Researcher: The target is a PqqD family protein from Alphaproteobacteria: MERGTVVITADTVLRRKPDLVASDMGGETVMLDIDSGRYFGLSGVGPHLWDALARDTRVDALVASVREQFDAAPDEDVEHDVMEFLNRLVDKGLVRVVG

The starting binder is an antibody Fv: VH: QVQLVQSGAEVKKPGSSVKVSCKASGYGFTSAVISWVRQAPGQGLEWIGGILIVFDYKNYNAKFQGRVTITVDKSTTTAYMELSSLRSEDTAVYFCAREVKPSLDEIDTVWGQGTTVTVSS VL: DIQMTQSPSSLSASVGDRVTITCKASQSILSDLAWYQQKPGKAPKFLIYAASSRASGVPDRFSGSGSGTDFTLTISSLQPEDFATYFCQQYFIIPWTFGQGTKLEIK

Co-folded model of the target and the binder:
């Protein structure tokens, strides 16, 4: 059986992985998992979402916080873009589903 | 413009060491990842090791652990790779490669021109 | 270490042909796979990242696909300048490893 991709919803509660080392690099965040040696960089709304995910946070609250803090073009689908980004964080093991 | 310029060709005797330099231009050196890769004549590519500069976090391929040292000089934006106890099978072209900056899923890699190291008696 | 195995080791094709090169990882690397082009005497040139995304300036005829363990590079209409060796690289876990390369000869 082929394993499908984890799909989050607006009701999903997420929390970032603990114990990553992070550095602010002028509006971007560089992160390192010392145990595995994997590293990542976040730009755009990524650092904002990462900070919010220091606590258990619903996906719809994350979307709302992006709408509040960032200007979006009239035709941008902020919810879709945020949810796709959050899905990528879950797929990379940087964020976990807690409920 | 991110560019990497490497030091010139080296001819070395077995048992000696070589130190190859890799000068980076452009901005963002401190956020970069520098890797070293070699290619023996007629062979494929072999990752030697790398450094995530912001954290001074170094990793080496276990094949080279104990013989290789990677360092950086932030003031000159230059990375170095030193390989000791050279053998004839270390004859290769040595490349530095730079991941311009870490990202989530993207990788944007720039390569130096290569440095030929020949190890012979 | 994750072993990367390419097929074929070499091939010959004509201008205008569709060419497919495969790369198999010894364990899942998700989509953390890059493709490079290397011409004789030159440093590798970055083509594809994240299995399917083209690097800046890479022509549309180059495409990548796959995830997990099985990956494919396709050149949809071969051009004379595409004569080169192609290799894949996993960047999922250290040590990063490369496929042995596929030499593409154009007739």
């Amino acid at each position: 059986m082929e394993r499908g991709t984890v799909v989050i919803t607006a009701d999903t509660v997420l929390r970032r992985k603990p114990d990553l080392v992070a550095s602010d690099m002028g509006g971007e965040t560089v992160m390192l998992d010392i145990d595995s040696g994997r590293y990542f960089g976040l730009s755009g709304v990524g650092p904002h979402l990462w900070d919010a995910l220091a606590r258990d946070t619903r996906v719809d609250a994350l979307v709302a916080s992006v709408r509040e803090q960032f200007d979006a073009a009239p035709d941008e689908d902020v919810e879709h873009d945020v949810m796709e980004f959050l899905n990528r964080l879950v797929d990379k093991g940087l964020v976990r589903v807690v409920g | 413009q991110v560019q990497l310029v490497q030091s010139g060709a080296e001819v070395k005797k077995p048992g000696s060491s070589v130190k190859v330099s890799c000068k980076a231009s452009g901005y963002g050196f401190t956020s970069a990842v520098i890797s070293w890769v070699r290619q023996a004549p007629g062979q494929g590519l072999e990752w030697i090791g790398g450094i995530l500069i912001v954290f001074d976090y170094k990793n080496y391929n276990a094949k080279f652990q104990g013989r290789v040292t990677i360092t950086v000089d932030k003031s000159t934006t230059t990375a170095y790779m030193e390989l000791s106890s050279l053998r004839s099978e270390d004859t290769a072209v040595y490349f530095c490669a730079r991941e311009v900056k870490p990202s989530l899923d993207e990788i944007d890699t720039v390569w130096g021109q290569g440095t030929t190291v020949t190890v012979s008696s | 270490d994750i072993q990367m195995t390419q097929s074929p080791s070499s091939l010959s094709a004509s201008v205008g042909d569709r060419v497919t090169i495969t790369c198999k990882a010894s364990q899942s690397i998700l989509s953390d796979l890059a493709w490079y082009q290397q011409k004789p005497g030159k440093a590798p040139k970055f083509l594809i990242y994240a299995a399917s995304s083209r690097a800046s300036g890479v022509p549309d005829r180059f495409s990548g696909s796959g995830s997990g363990t099985d990956f494919t590079l396709t050149i949809s209409s071969l051009q004379p300048e595409d004569f080169a060796t192609y290799f894949c690289q996993q960047y999922f876990i250290i040590p990063w490893t490369f496929g042995q390369g596929t030499k593409l000869e154009i007739k």

How does it sit?

Modeller: All structures and outcomes here are predictions, not experimental results. Binder residues carry HC or LC for heavy or light chain, numbered sequentially along each; unprefixed residues are the target's. CDR-H2 covers the hydrophobic strand residues Val21, Val30 and Leu32. CDR-H3 pairs with the Gly41 backbone and reaches a helix, while the light chain meets Arg38, Tyr39 and Lys92.

Researcher: What does HC Tyr57 to Phe do? The tyrosine contacts Leu32, Ile34 and Gly37, hydrogen-bonding to the Ile34 backbone.

Modeller: It scores level with the start, which remains the incumbent. The packing survives without the hydrogen bond, suggesting the hydroxyl is dispensable.

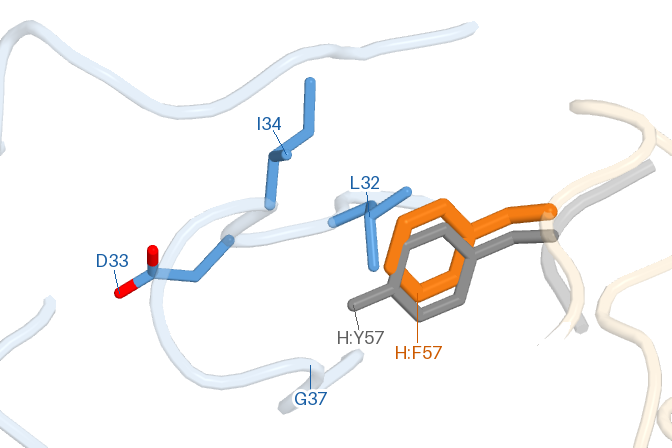
HC Tyr57 to Phe, old side chain gray and new orange, with target Leu32, Ile34 and Gly37 in blue. These views use one predicted model apiece and draw its polar contacts as dashes; the text goes by what most predictions agree on, which may be fewer bonds.

Researcher: And HC Ser103 to Ile, where serine pairs backbones with Gly41?

Modeller: The modelled interaction gets weaker. Isoleucine reaches Phe40, Leu42, Leu89 and Leu94, but apparently cannot repay losing that pairing and HC Lys101's salt bridge to Glu28.

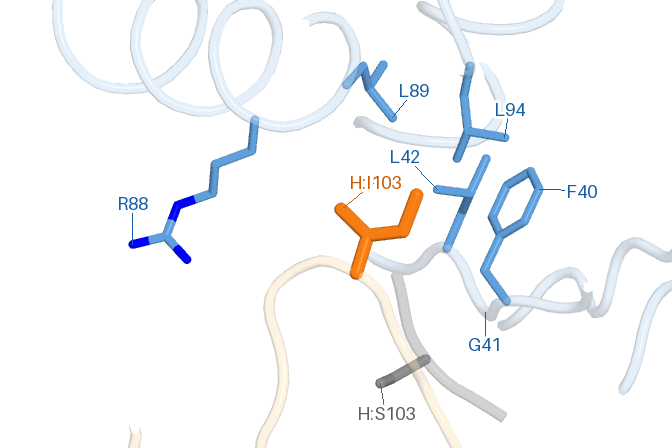
HC Ser103 to Ile near Phe40, Leu42 and Leu89, with the old binder superposed on the new pose.

Researcher: What about HC Phe55 to Met, HC Tyr57 to Leu and HC Glu99 to Asp? The rings share Leu32, and the glutamate hydrogen-bonds to Tyr39.

Modeller: Together they are disfavored by the calculation. Methionine loses Leu32, leucine loses Ile34 and Gly37, and the shorter aspartate makes no lasting contact. Any could contribute.

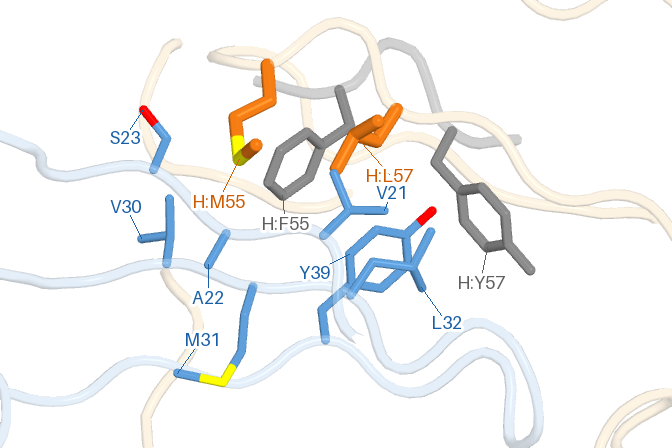
HC Phe55 to Met and HC Tyr57 to Leu beside Val21, Val30 and Leu32.

Researcher: Next come HC Ser31 to Ile, HC Val54 to Trp and HC Phe55 to Val. Serine grazes Met25, valine contacts Met25 and Val30, and phenylalanine spans Val21, Ala22, Ser23, Val30 and Leu32.

Modeller: This variant is predicted to bind far more weakly. Isoleucine and tryptophan both reach Val30, but HC Val55 keeps only Val21 and the pose shifts. Redistributing bulk probably spoils the fit.

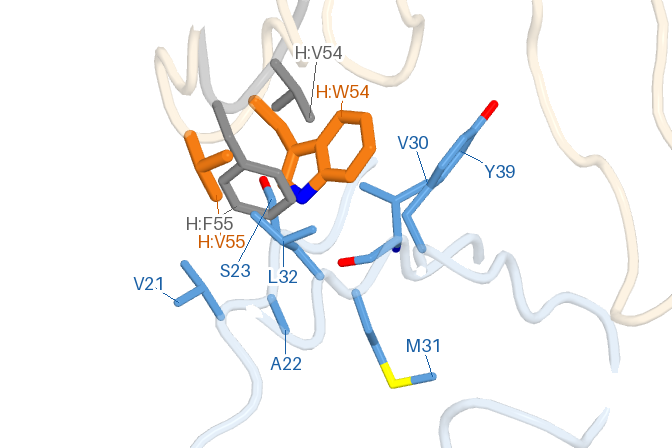
HC Val54 to Trp and HC Phe55 to Val near Val21, Val30 and Tyr39.

Researcher: And HC Val54 to Phe alone, against Met25 and Val30?

Modeller: It scores below the incumbent. The ring meets Ser23 and Met25, and the binder shifts, pulling HC Phe55 off Val21 and Ala22. Space seems limited.

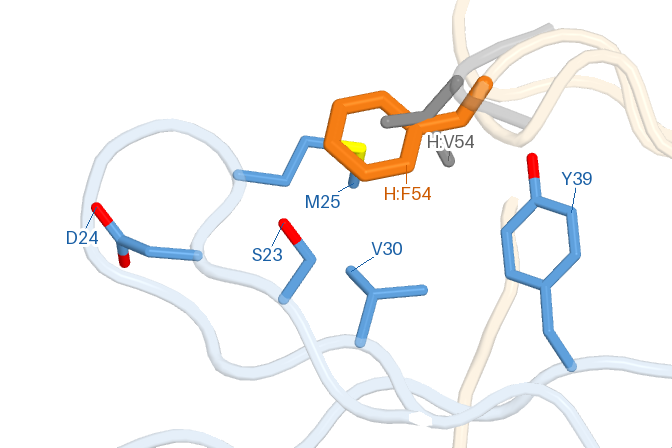
HC Val54 to Phe beside Ser23, Met25 and Val30.

Researcher: What of HC Thr30 to Leu? Threonine rests against Met25.

Modeller: Predicted binding hardly changes. Leucine only brushes Met25, so this contact seems minor.

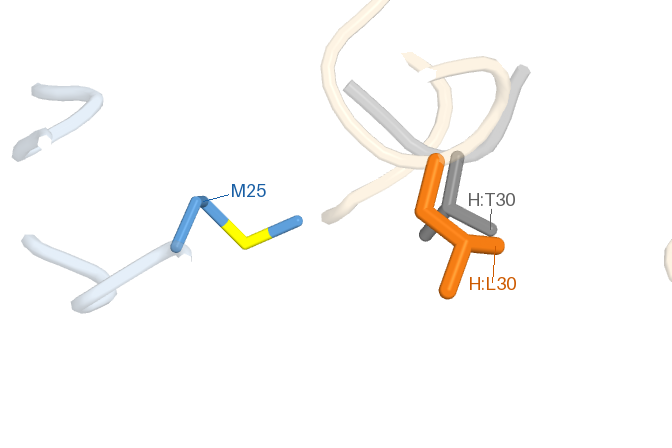
HC Thr30 to Leu beside Met25.

Researcher: Another trial combines HC Ser31 to Trp, HC Leu52 to Met and HC Leu104 to Asn. Serine skims Met25; HC Leu52 contacts Val30, Leu32 and Tyr39; HC Leu104 meets helix residues Phe85, Arg88 and Leu89.

Modeller: It is computed to be strongly unfavorable. The binder cannot be placed reliably, so contacts offer no explanation.

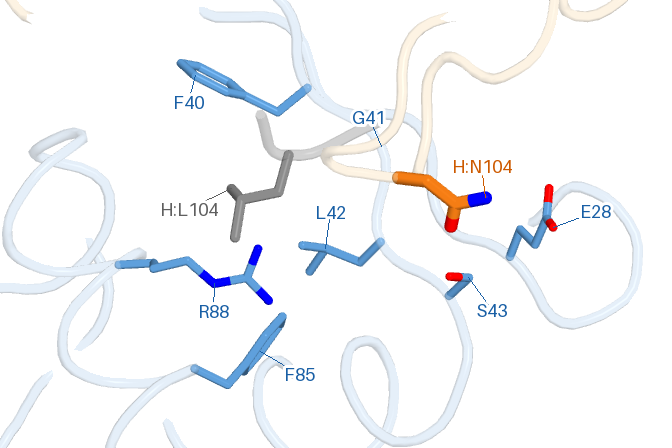
HC Leu104 to Asn, superposed on the earlier pose, near Gly41, Phe85 and Arg88.

Researcher: And HC Leu104 to Arg alone? Besides touching the helix, leucine pairs backbones with Gly41.

Modeller: Predicted binding weakens. Arginine merely grazes Arg88, and the pairing disappears. A charged group probably suits this largely hydrophobic patch poorly.

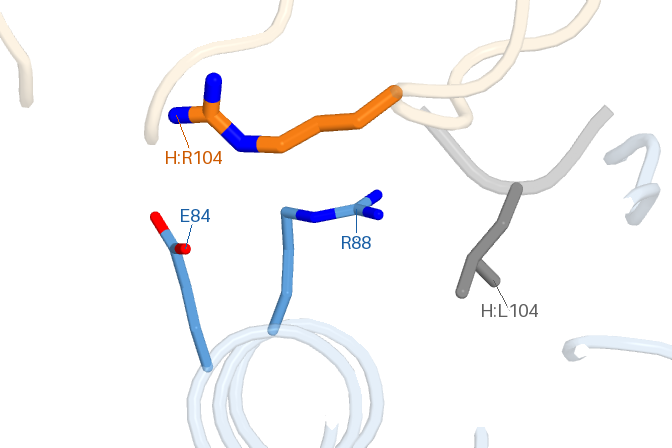
HC Leu104 to Arg near Glu84 and Arg88, with the old binder superposed on the new pose.

Researcher: How does HC Val54 to Arg fare, at the Met25 and Val30 contact?

Modeller: It scores far below the incumbent. Arginine keeps only Met25, and HC Tyr57 loses its hydrogen bond. Like the aromatics, it may be too large, with charge an added burden.

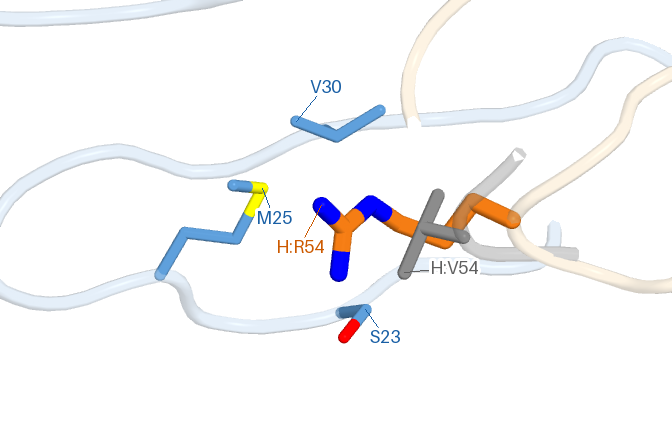
HC Val54 to Arg beside Ser23, Met25 and Val30.

Researcher: What about HC Leu104 to Asp, given that leucine's neighbors include Arg88?

Modeller: The calculation disfavors it. Aspartate only skims Gly41, Arg88 and Lys92. With either charge disfavored, lost hydrophobic packing is the likely common cause.

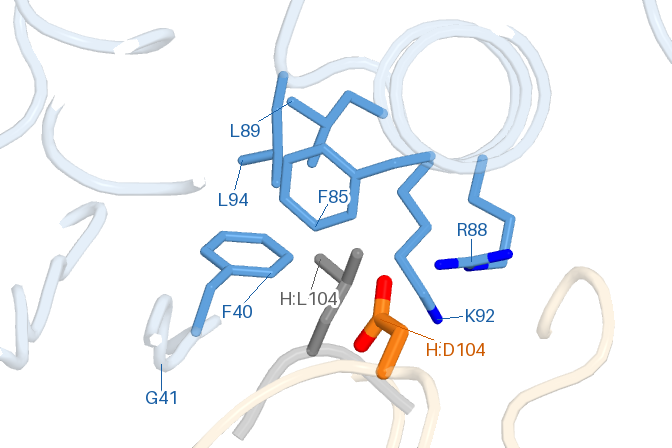
HC Leu104 to Asp near Gly41, Arg88 and Lys92.

Researcher: And HC Lys101 to Tyr, where lysine forms a salt bridge with Glu28?

Modeller: The two score about equally, so lysine stays. Tyrosine contacts Tyr39 and Phe40 and pairs backbones with Gly41, but CDR-H2 loses contacts, perhaps cancelling the gain.

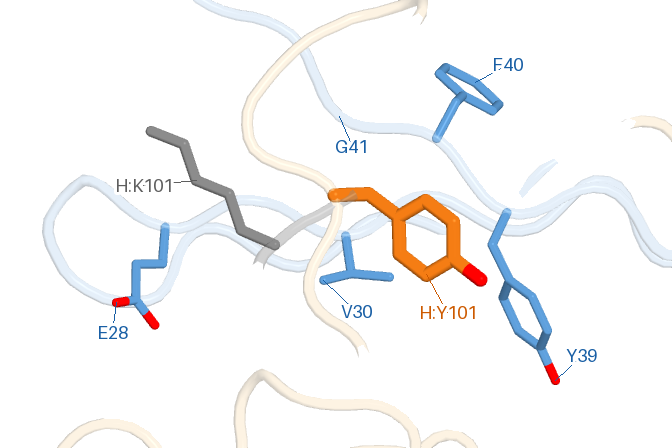
HC Lys101 to Tyr with Glu28, Tyr39 and Phe40.

Researcher: What about HC Pro102 to Leu? Proline lies against Val30 and Tyr39.

Modeller: It is predicted to bind more tightly and becomes the incumbent. The leucine's backbone hydrogen-bonds to Ser43, HC Lys101 leaves Glu28 for Tyr39 and Phe40, and HC Ser103 releases Gly41. The gain may come from the loop resettling.

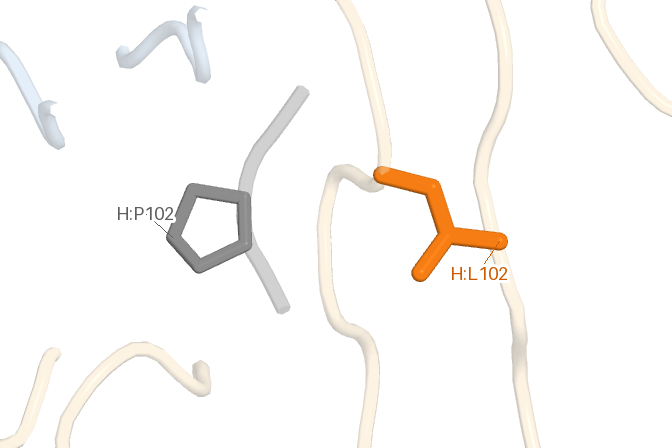
HC Pro102 to Leu, with the old binder superposed on the new pose.

Researcher: On that background, what does HC Leu104 to Gln do? Leucine's helix contacts now include Lys92.

Modeller: The modelled interaction weakens. Glutamine retains only Lys92, suggesting that even a neutral polar group cannot replace leucine's packing.

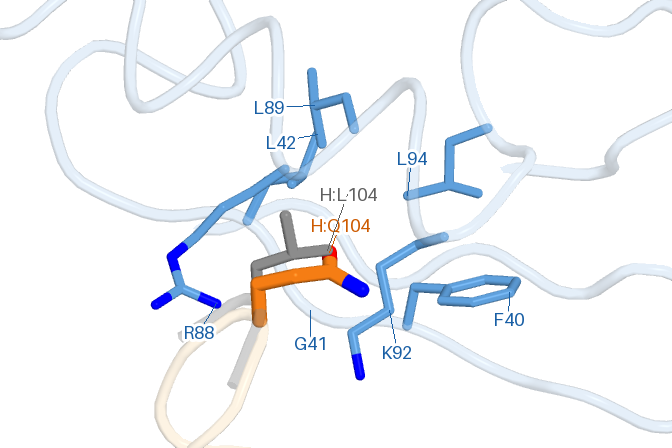
HC Leu104 to Gln near Arg88, Leu89 and Lys92.

Researcher: Consider HC Lys101 to Thr, HC Leu104 to Tyr and LC Asp32 to Glu. Lysine holds Tyr39 and Phe40, leucine the helix, and aspartate Lys92.

Modeller: The combination is heavily disfavored by the calculation. Glutamate bridges to Arg38 and Lys92, but threonine touches only Gly41 and tyrosine only Phe85. The CDR-H3 losses plausibly dominate, though no mutation is isolated.

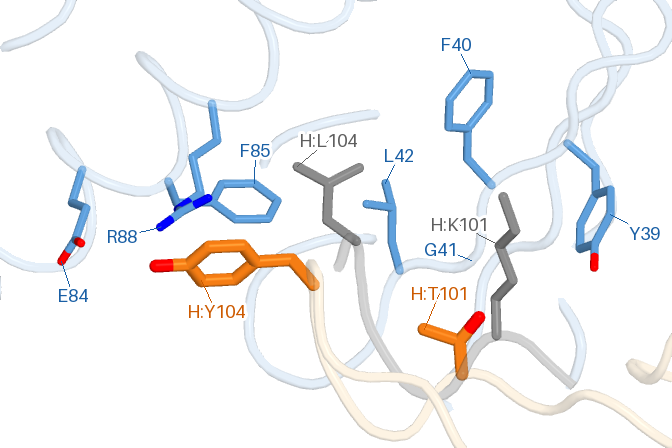
HC Leu104 to Tyr and HC Lys101 to Thr near Tyr39, Gly41 and Phe85.

Researcher: And LC Phe92 to Tyr, LC Ile93 to Thr and LC Pro95 to Ala? Phenylalanine touches Arg38, isoleucine Ser36 and Arg38, and proline nothing consistently.

Modeller: The modelled interaction gets stronger, and all three carry forward. Tyrosine adds a hydrogen bond to Arg38, threonine meets Gly37, and alanine makes no stable contact. A better polar match may help, but the credit belongs to the set.

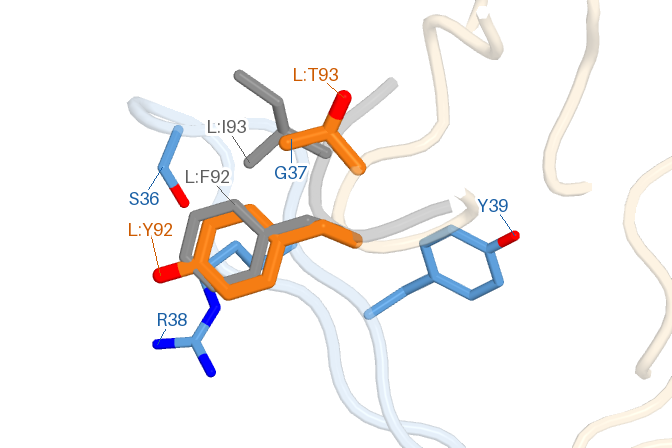
LC Ile93 to Thr and LC Phe92 to Tyr beside Ser36, Gly37 and Arg38.

Researcher: What of HC Thr30 to Asn, HC Leu102 to Pro and HC Thr109 to Val? The first touches Met25, the second bonds to Ser43, and the third has no regular partner.

Modeller: Predicted binding is similar, so the incumbent stays. Asparagine grazes Met25, valine gains no partner, and proline keeps the Ser43 backbone bond, which evidently does not require leucine.

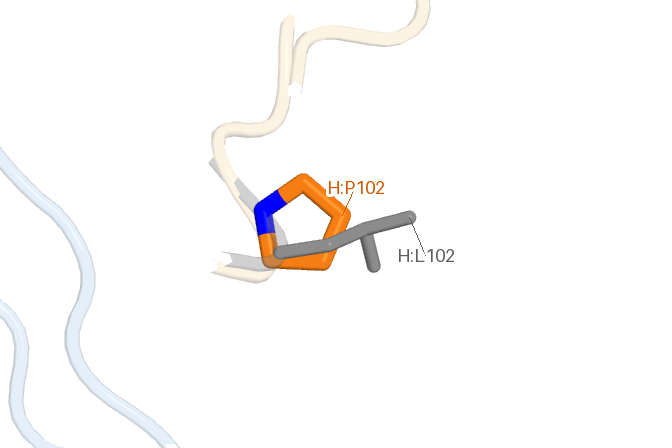
HC Leu102 to Pro in close-up.

Researcher: And LC Asp32 to Tyr, at the salt bridge with Lys92?

Modeller: It scores about level and is not kept. Tyrosine only brushes Arg38, Phe40 and Lys92. The bridge may be expendable because HC Asp105 also pairs with Lys92.

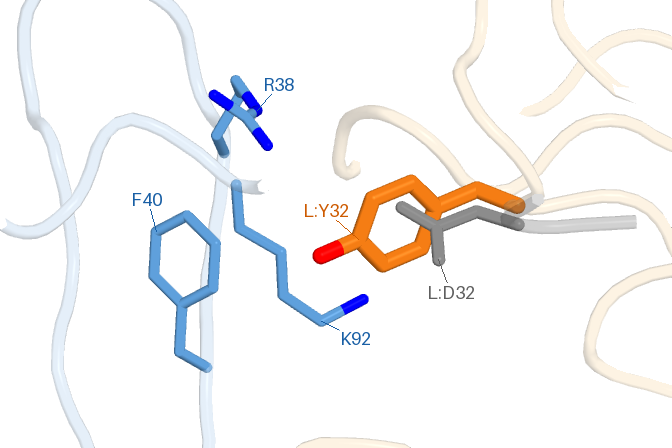
LC Asp32 to Tyr near Arg38, Phe40 and Lys92.

Researcher: How about HC Ser31 to Val, HC Val33 to Trp and HC Tyr57 to Ile? Serine now contacts Met25, valine Tyr39, and tyrosine Leu32, Ile34 and Gly37.

Modeller: This trial is computed to be unfavorable. HC Val31 adds Val30 and tryptophan keeps Tyr39, but isoleucine loses Gly37 and the Ile34 hydrogen bond. HC Lys101 also loses its bond to Tyr39, possibly through crowding.

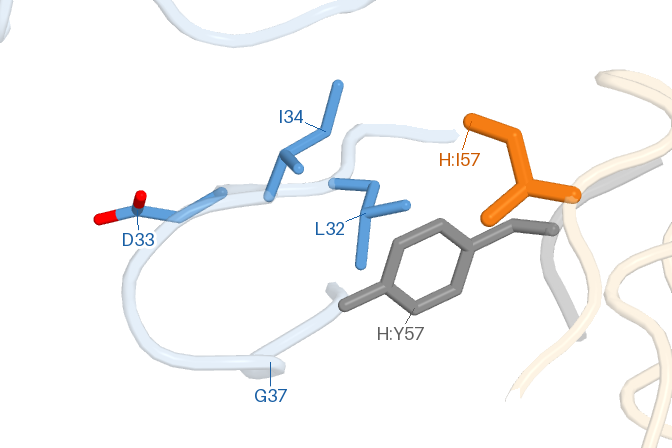
HC Tyr57 to Ile beside Leu32, Ile34 and Gly37.

Researcher: Which design leads overall?

Modeller: The one carrying HC Pro102 to Leu, LC Phe92 to Tyr, LC Ile93 to Thr and LC Pro95 to Ala. It scores far above the start, with a confidently predicted interface: VH: QVQLVQSGAEVKKPGSSVKVSCKASGYGFTSAVISWVRQAPGQGLEWIGGILIVFDYKNYNAKFQGRVTITVDKSTTTAYMELSSLRSEDTAVYFCAREVKLSLDEIDTVWGQGTTVTVSS VL: DIQMTQSPSSLSASVGDRVTITCKASQSILSDLAWYQQKPGKAPKFLIYAASSRASGVPDRFSGSGSGTDFTLTISSLQPEDFATYFCQQYYTIAWTFGQGTKLEIK

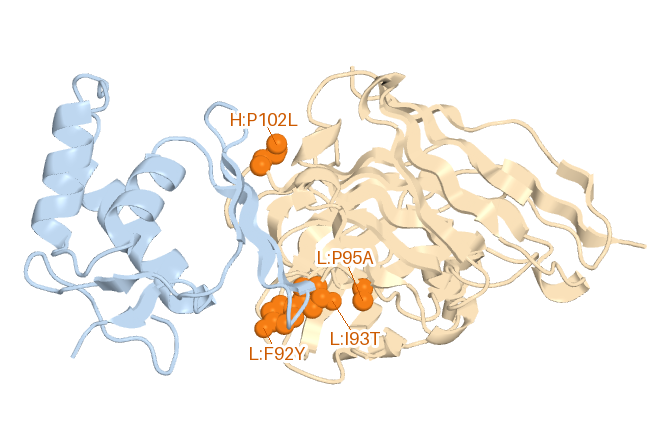
The final complex, target pale blue and binder pale orange, with mutated side chains as orange spheres.

Researcher: What does this target want from a binder?

Modeller: The predictions favor hydrophobic coverage of two patches. On the strands, that means compact HC Val54 beside aromatic HC Phe55 and a ring at HC position 57. On the helix, it means HC Leu104 against Phe85 and Leu89, its backbone paired with Gly41.

They also favor CDR-H3 hydrogen bonds to Tyr39 and Ser43, and the combined CDR-L3 mutations beside Gly37 and Arg38. The salt bridges from HC Lys101 and LC Asp32 appear negotiable. They argue against bulk at HC position 54, polar or charged replacements for HC Leu104, and added packing at HC position 103 that costs backbone pairing.